The target is UPF0102 protein CMC80_04745, from Flavobacteriaceae bacterium.

Target sequence: MNTTIRGRIGEGVAAESFQKQGFIILKRNYRFGRAEVDIIAQKGNILAIVEVKRRSNTYFGDPQSFVYKKQQRSLITAANHYVNSNHLDVNVRFDVVSIVGEQPKIDIQIIENAFYPFL

Starting minibinder sequence: QHLTFRMLFGGLPEEEFERMARRMVRALEEEGDDDEDDEAWRSFKRNIKADFRRYMRELRRRQQ

This is the structural model for those sequences.
């Protein structure tokens, strides 16, 4: 269950990438019950609910293969709780950051709108 | 206090928003309820369906 040093480094790189795009990092490792979100970030009216995935190589398959149905439910549940608890009026976007490789050759891929609920 | 269709699809043109919202509701109805769904998930599904019905009633009223 504990985050490894390698996992924290990957999440940190992802957070920095969002910050460079103008997002403010609101939460990391947000939890509600069994639901968990790696990064919650906001830029203007966009609330990004971000899952960070570490992969052994670059993946070019169907975007749906990045977030399985069960994990989608988890992200939606956590997002719902966060939005309600903070009384936010935002457009919610579900993103995936795929991290491949190790220092010094770390490649990241940001997949915006990795899924829409039930679509 | 809940996620709404506007929060999930509000960045889309109105025609796309309605299409996606209808697809989501249809998918939820076809999925049905699973005994292993937790209450948080069941509550979300109920609320999103009610949100869609409320939205459609309001839309029709304004078009009269």
């Amino acid at each position: 269950m504990n985050t490894t040093i390698r996992g924290r480094i990957g999440e940190g790189v992802a957070a920095e990438s969002f910050q460079k795009q103008g997002f403010i990092i609101l939460k990391r490792n947000y939890r509600f019950g069994r639901a968990e979100v790696d990064i919650i970030a906001q830029k203007g009216n966009i609330l990004a609910i971000v899952e960070v995935k570490r992969r052994s190589n670059t993946y070019f398959g169907d975007p749906q293969s990045f977030v399985y149905k069960k994990q989608q439910r988890s992200l939606i549940t956590a997002a719902n709780h966060y939005v309600n608890s903070n009384h936010l009026d935002v457009n919610v976007r579900f993103d995936v950051v795929s991290i491949v490789g190790e220092q010094p050759k770390i490649d990241i891929q940001i997949i915006e709108n990795a899924f829409y609920p039930f679509l | 206090q809940h996620l709404t269709f506007r929060m999930l699809f509000g960045g889309l043109p109105e025609e796309e928003f309605e299409r996606m919202a209808r697809r989501m509701v249809r998918a939820l109805e076809e999925e049905g309820d699973d005994d292993e769904d937790d209450e948080a998930w069941r509550s979300f599904k109920r609320n999103i369906k009610a949100d869609f019905r409320r939205y459609m009633r309001e839309l029709r009223r304004r078009q009269q």

All structures and outcomes here are computed predictions, untested by experiment.

Does L8I + R23K help or hurt the starting binder?

Prediction: Neither. In the binder's opening loop, Leu8 rests against target Phe94 and Pro117, while Ile8 keeps only Pro117. In helix 1, Lys23 lies against target Leu119 as arginine does. Both substitutions conserve the side chain's character, which may explain the tolerance. The starting design remains the incumbent, the best so far.

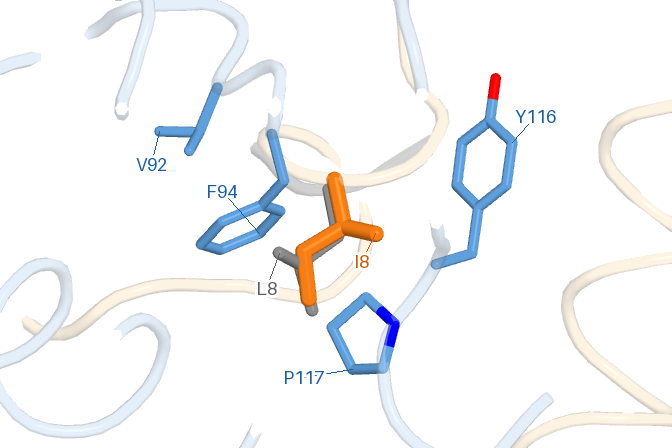
L8I near target Val92, Phe94, Tyr116 and Pro117, with the old side chain gray, the new one orange and target residues blue. These views use one predicted model apiece and draw its polar contacts as dashes; the discussion ignores those that don't recur across predictions.

Does W41L leave the binder binding better or worse than the incumbent?

Prediction: Better. Trp41, in the binder's helix 2, contacts target Arg73, Ile76 and Phe118, whereas leucine keeps only Arg73. Binder Phe44 now reaches target Asn80 and binder Lys45 reaches target Phe118, although binder Asp37 loses its salt bridge to target Arg73. The smaller side chain may let the helix settle differently. This variant becomes the incumbent.

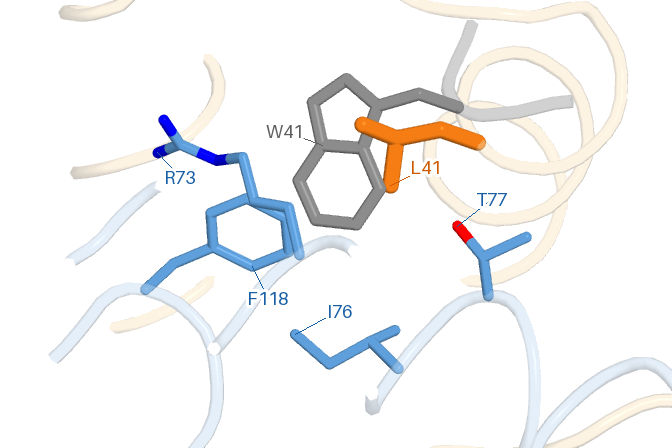
W41L near target Arg73, Ile76, Thr77 and Phe118.

What verdict would you give G11T for binding the target?

Prediction: Neutral; binding is about flat. Gly11, in the binder's opening loop, only grazes target Asn91. Threonine supplies a side chain that rests against it, and binder Met24 picks up target Leu119, but these additions seem to count for little. The incumbent stays.

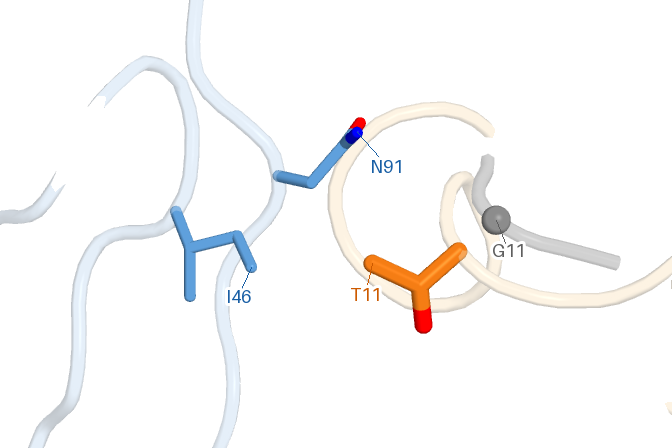
G11T near target Ile46 and Asn91.

Is binding preserved in the E31W variant?

Prediction: No, it is greatly reduced. Glu31, in the binder's helix 1, forms a salt bridge with target Arg73. Tryptophan gives that up and lies against target Phe118, while binder Met24 loses target Pro117 and Phe118. New salt bridges, from binder Asp34 to target Arg73 and binder Arg6 to target Asp89, do not compensate. The lost charge and disturbed packing may both contribute. The incumbent stays.

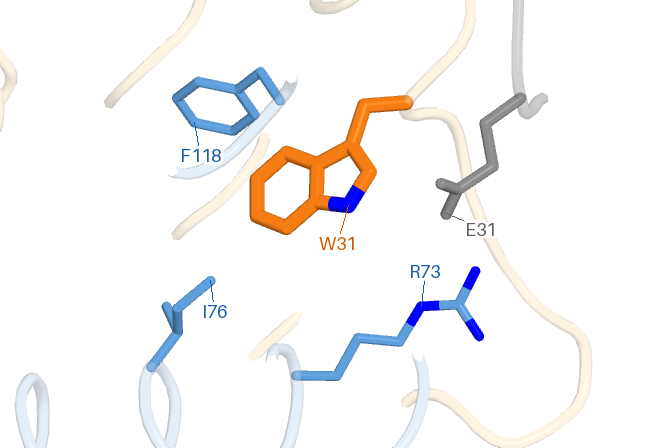
E31W near target Arg73, Ile76 and Phe118.

Can I order G10R without worrying about losing binding?

Prediction: Yes, binding should hold steady. Gly10, in the binder's opening loop, hardly meets target Asn91. Arginine lies against that residue, hydrogen-bonds to it and forms a salt bridge with target Asp89. Polar contacts like these may only repay the cost of shedding water and immobilizing a long side chain. The incumbent stays.

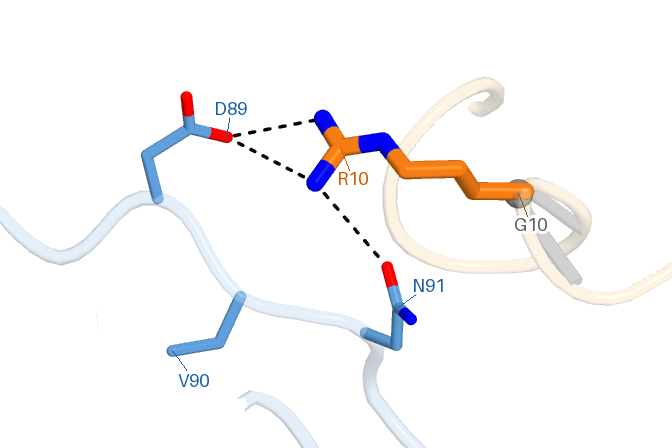
G10R near target Asp89, Val90 and Asn91.

Does L8A + E31D help or hurt?

Prediction: It hurts badly. In the incumbent, binder Leu8 nestles against target Val92, Phe94 and Pro117, and binder Glu31 pairs with target Arg73. The variant cannot be placed reliably on the target, so its contacts are unknown. Alanine removes most of a hydrophobic side chain and aspartate shortens an acid's reach, so either or both could be responsible. The incumbent stays.

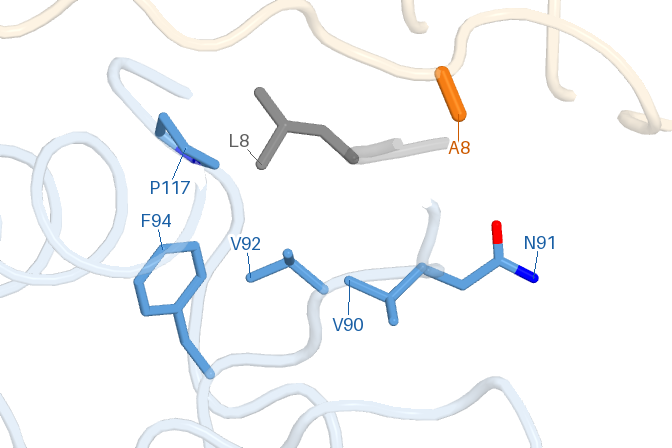
L8A, overlaid on the incumbent's pose, near target Val90, Asn91, Val92, Phe94 and Pro117.

Does L8Q leave the binder binding better or worse than the incumbent?

Prediction: Far worse. Glutamine puts a polar amide where binder Leu8 meets the nonpolar target residues Val92, Phe94 and Pro117, and no dependable binding mode emerges. Since isoleucine is tolerated and the alanine-containing variant is not, the position appears to need a sizeable hydrophobic side chain. The incumbent stays.

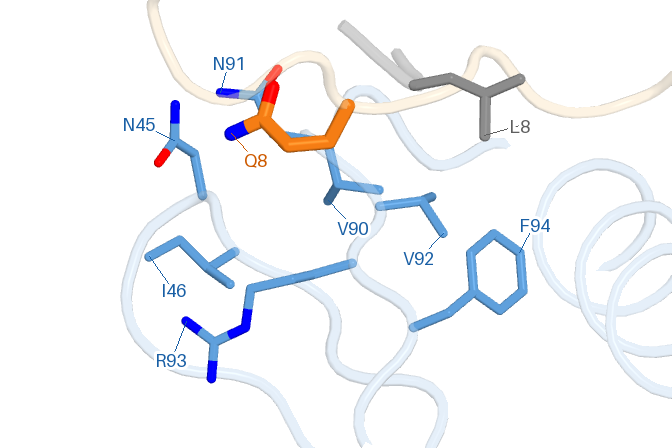
L8Q, overlaid on the incumbent's pose, near target Val90, Asn91, Val92, Arg93 and Phe94.

What verdict would you give A40P + F44W for binding the target?

Prediction: Favourable; binding goes up. Both positions lie in the binder's helix 2. Pro40 touches target Phe32 as alanine does, and Trp44 keeps phenylalanine's partners, target Ile76, Asn80 and Phe118. The larger ring may cover that surface more fully, and proline may stiffen the beginning of the helix, but this variant cannot separate their effects. It becomes the incumbent, carrying both substitutions along with W41L.

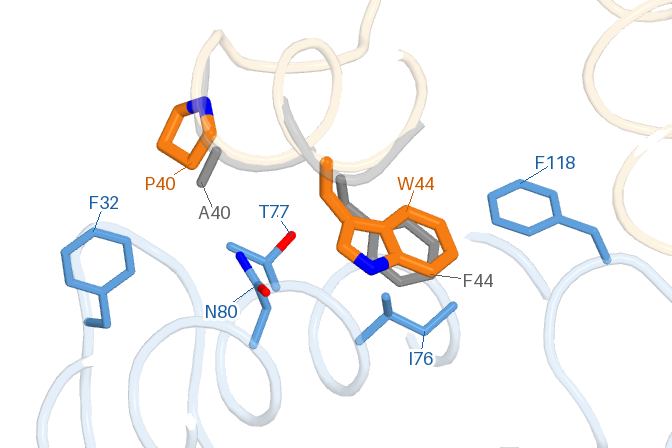
A40P + F44W near target Phe32, Ile76, Thr77, Asn80 and Phe118.

Is binding preserved in the R23K + D37S variant?

Prediction: Yes, essentially preserved. Binder Lys23 again takes over arginine's contact with target Leu119. Asp37, in the loop between the binder's helices, has regained its salt bridge to target Arg73 in the incumbent, and serine merely brushes that residue. The bridge seems dispensable, perhaps because binder Glu31 still pairs with the same arginine. The incumbent stays.

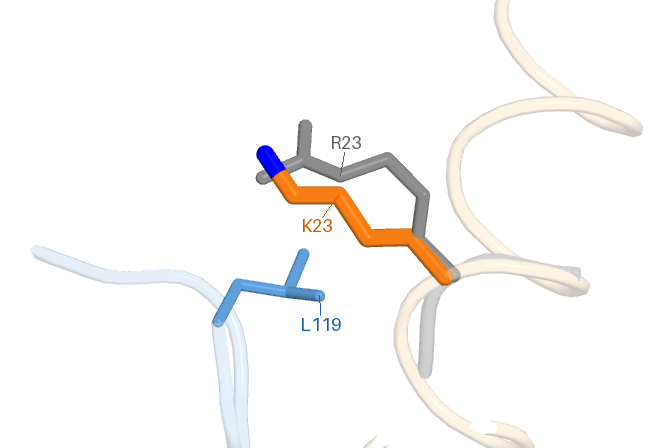
R23K near target Leu119.

Can I order P40A + L41Y without worrying about losing binding?

Prediction: Yes, binding should stay about level. Binder Ala40 keeps proline's contact with target Phe32. Binder Tyr41 adds target Ile76 and Phe118 to leucine's contact with Arg73. Meanwhile, binder Lys45 loses both its contact with target Phe118 and its proximity to the like-charged Arg73, so gains and losses may cancel. Proline at 40 is apparently not essential, at least beside tyrosine. The incumbent stays.

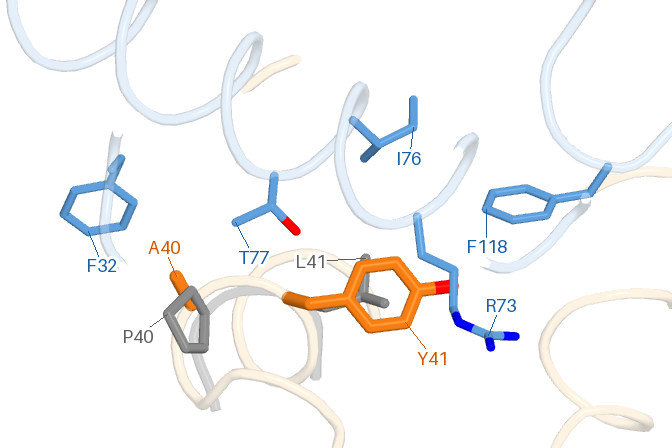
P40A + L41Y near target Phe32, Arg73, Ile76, Thr77 and Phe118.

Does H2Q + R23Y help or hurt?

Prediction: It hurts. His2, near the binder's N-terminus, only skims target Asn80 and Val83, and glutamine adds just a faint touch of Asn84. Binder Tyr23 largely loses arginine's contact with target Leu119. A rigid ring may follow that surface less well than flexible arginine or lysine, but the change at position 2 could equally be responsible. The incumbent stays.

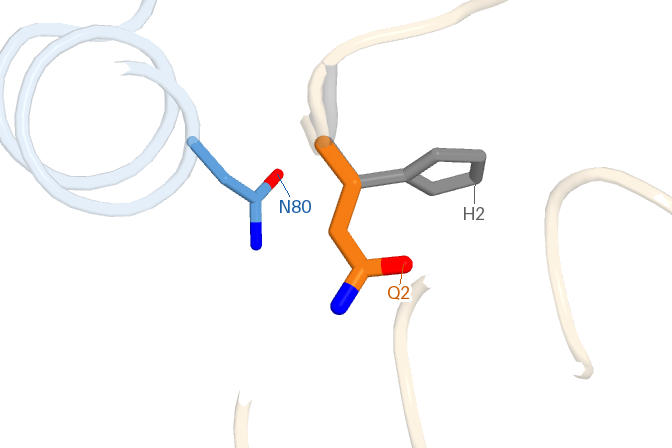
H2Q near target Asn80.

Does G10P leave the binder binding better or worse than the incumbent?

Prediction: Better. Binder Pro10 sits against target Asn91, which glycine scarcely reaches. The gain comes even though binder Leu8 loses target Phe94 and binder Met20 loses target Tyr116 and Leu119. Arginine here also contacts Asn91 without benefit, so proline's advantage may lie in holding the loop in a shape suited to the target. This variant becomes the incumbent, adding G10P to the substitutions already kept.

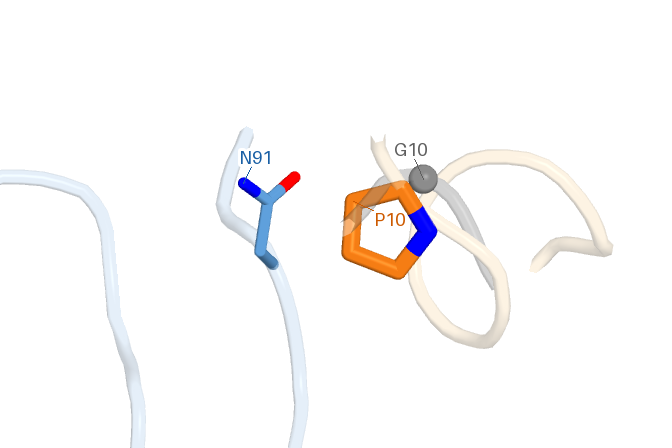
G10P near target Asn91.

What verdict would you give M7E for binding the target?

Prediction: Strongly unfavourable; binding goes far down. Met7, in the binder's opening loop, lies against target Val83 and Val90, and its backbone hydrogen-bonds to the backbone of Val92 in a target strand. With glutamate, the binder finds no convincing placement. Burying a charge against those valines is probably costly and may also disrupt the backbone pairing. The incumbent stays.

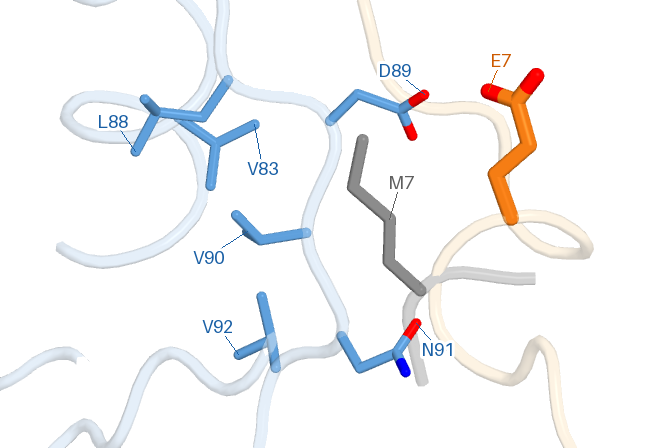
M7E, overlaid on the incumbent's pose, near target Val83, Leu88, Asp89, Val90, Asn91 and Val92.

Is binding preserved in the M24N variant?

Prediction: No, it is reduced. Met24, in the binder's helix 1, rests on target Pro117. Asparagine touches target Phe118 instead, and binder Ala27 loses its own contact with that ring. Binder Leu8 regains target Val92 and Phe94, but this is not enough. A short polar side chain probably suits the target's hydrophobic tail poorly, and asparagine also favours helices less than methionine does. The incumbent stays.

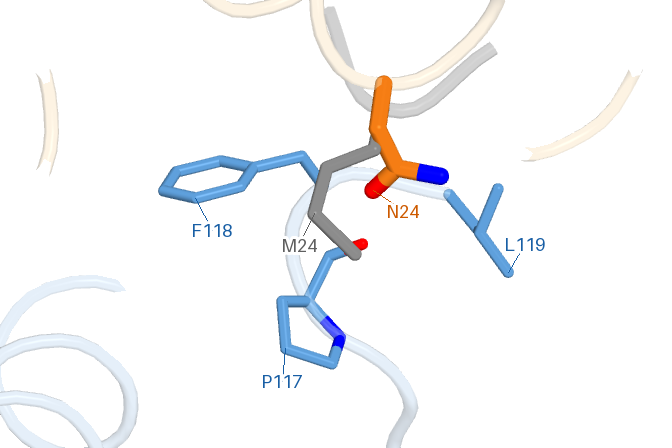
M24N near target Pro117, Phe118 and Leu119.

Can I order F5P + L41W without worrying about losing binding?

Prediction: Yes, binding should hold about steady. Position 5, in the binder's opening loop, makes no lasting target contact as either residue. Binder Trp41 recovers target Ile76 and Phe118, while binder Trp44 and Lys45 lose Phe118, suggesting that these neighbours compete for the same ring. Leucine's earlier advantage may therefore depend on its surroundings, though F5P clouds the comparison. The incumbent stays.

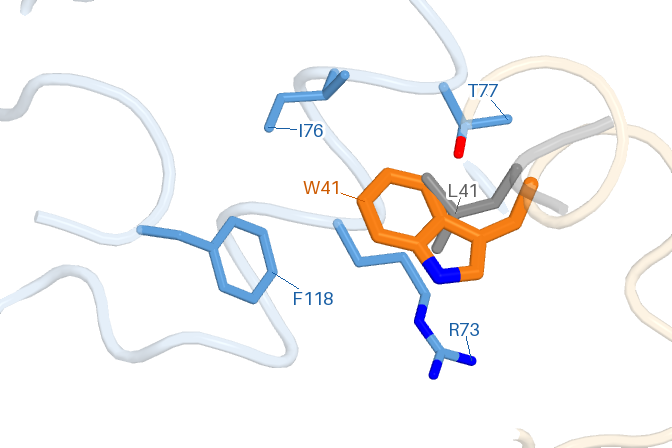
L41W near target Arg73, Ile76, Thr77 and Phe118.

Does H2W help or hurt?

Prediction: It hurts. Binder His2 makes only glancing contact with target Asn80, and tryptophan does little more, brushing Asn80 and Val83. Binder Gln1 gains a backbone-to-backbone hydrogen bond with target Asn84, and binder Leu8 regains target Phe94, so the contacts do not explain the decline. The incumbent stays.

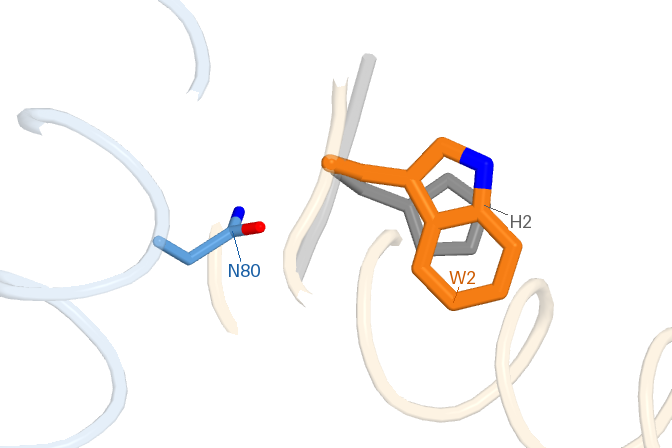
H2W near target Asn80.

The best design overall carries G10P + A40P + W41L + F44W and is predicted to bind far better than the starting binder, with a confidently modelled interface.

Final sequence: QHLTFRMLFPGLPEEEFERMARRMVRALEEEGDDDEDDEPLRSWKRNIKADFRRYMRELRRRQQ

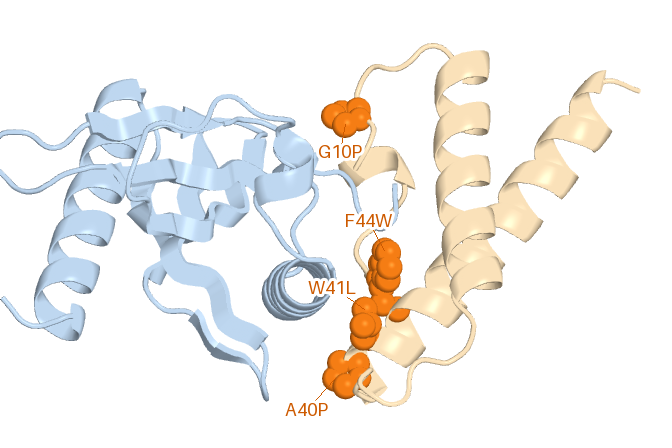
The final complex, with the target pale blue, the binder pale orange and the side chains that differ from the start as orange spheres.

The predictions favour a binder whose opening loop lays hydrophobic side chains along the target. Binder Met7 covers target Val83 and Val90 while pairing its backbone with Val92, and position 8 needs a residue such as leucine or isoleucine against target Pro117. Binder Leu3 and Phe9 extend this surface, though neither is varied here. Proline is the preferred residue at binder position 10, beside target Asn91.

Around the target's tail, from Pro117 to Leu119, the predictions favour nonpolar contact from binder Met24, Ala27 and Leu28, with arginine or lysine at 23. Binder Glu31 is best kept opposite target Arg73, whereas Asp37 appears replaceable. In helix 2, the favoured combination is Pro40 against target Phe32, Leu41 against Arg73, and Trp44 across Ile76, Asn80 and Phe118, although variants with aromatic residues at 41 do about as well once Trp44 is present.

The substitutions to avoid are charged or polar residues at binder positions 7, 8 and 24, and tryptophan at 2 or 31. Shortening 8 and 31 together also fares poorly, as does pairing Gln2 with Tyr23. Extra contacts alone, even salt bridges, do not reliably improve predicted binding.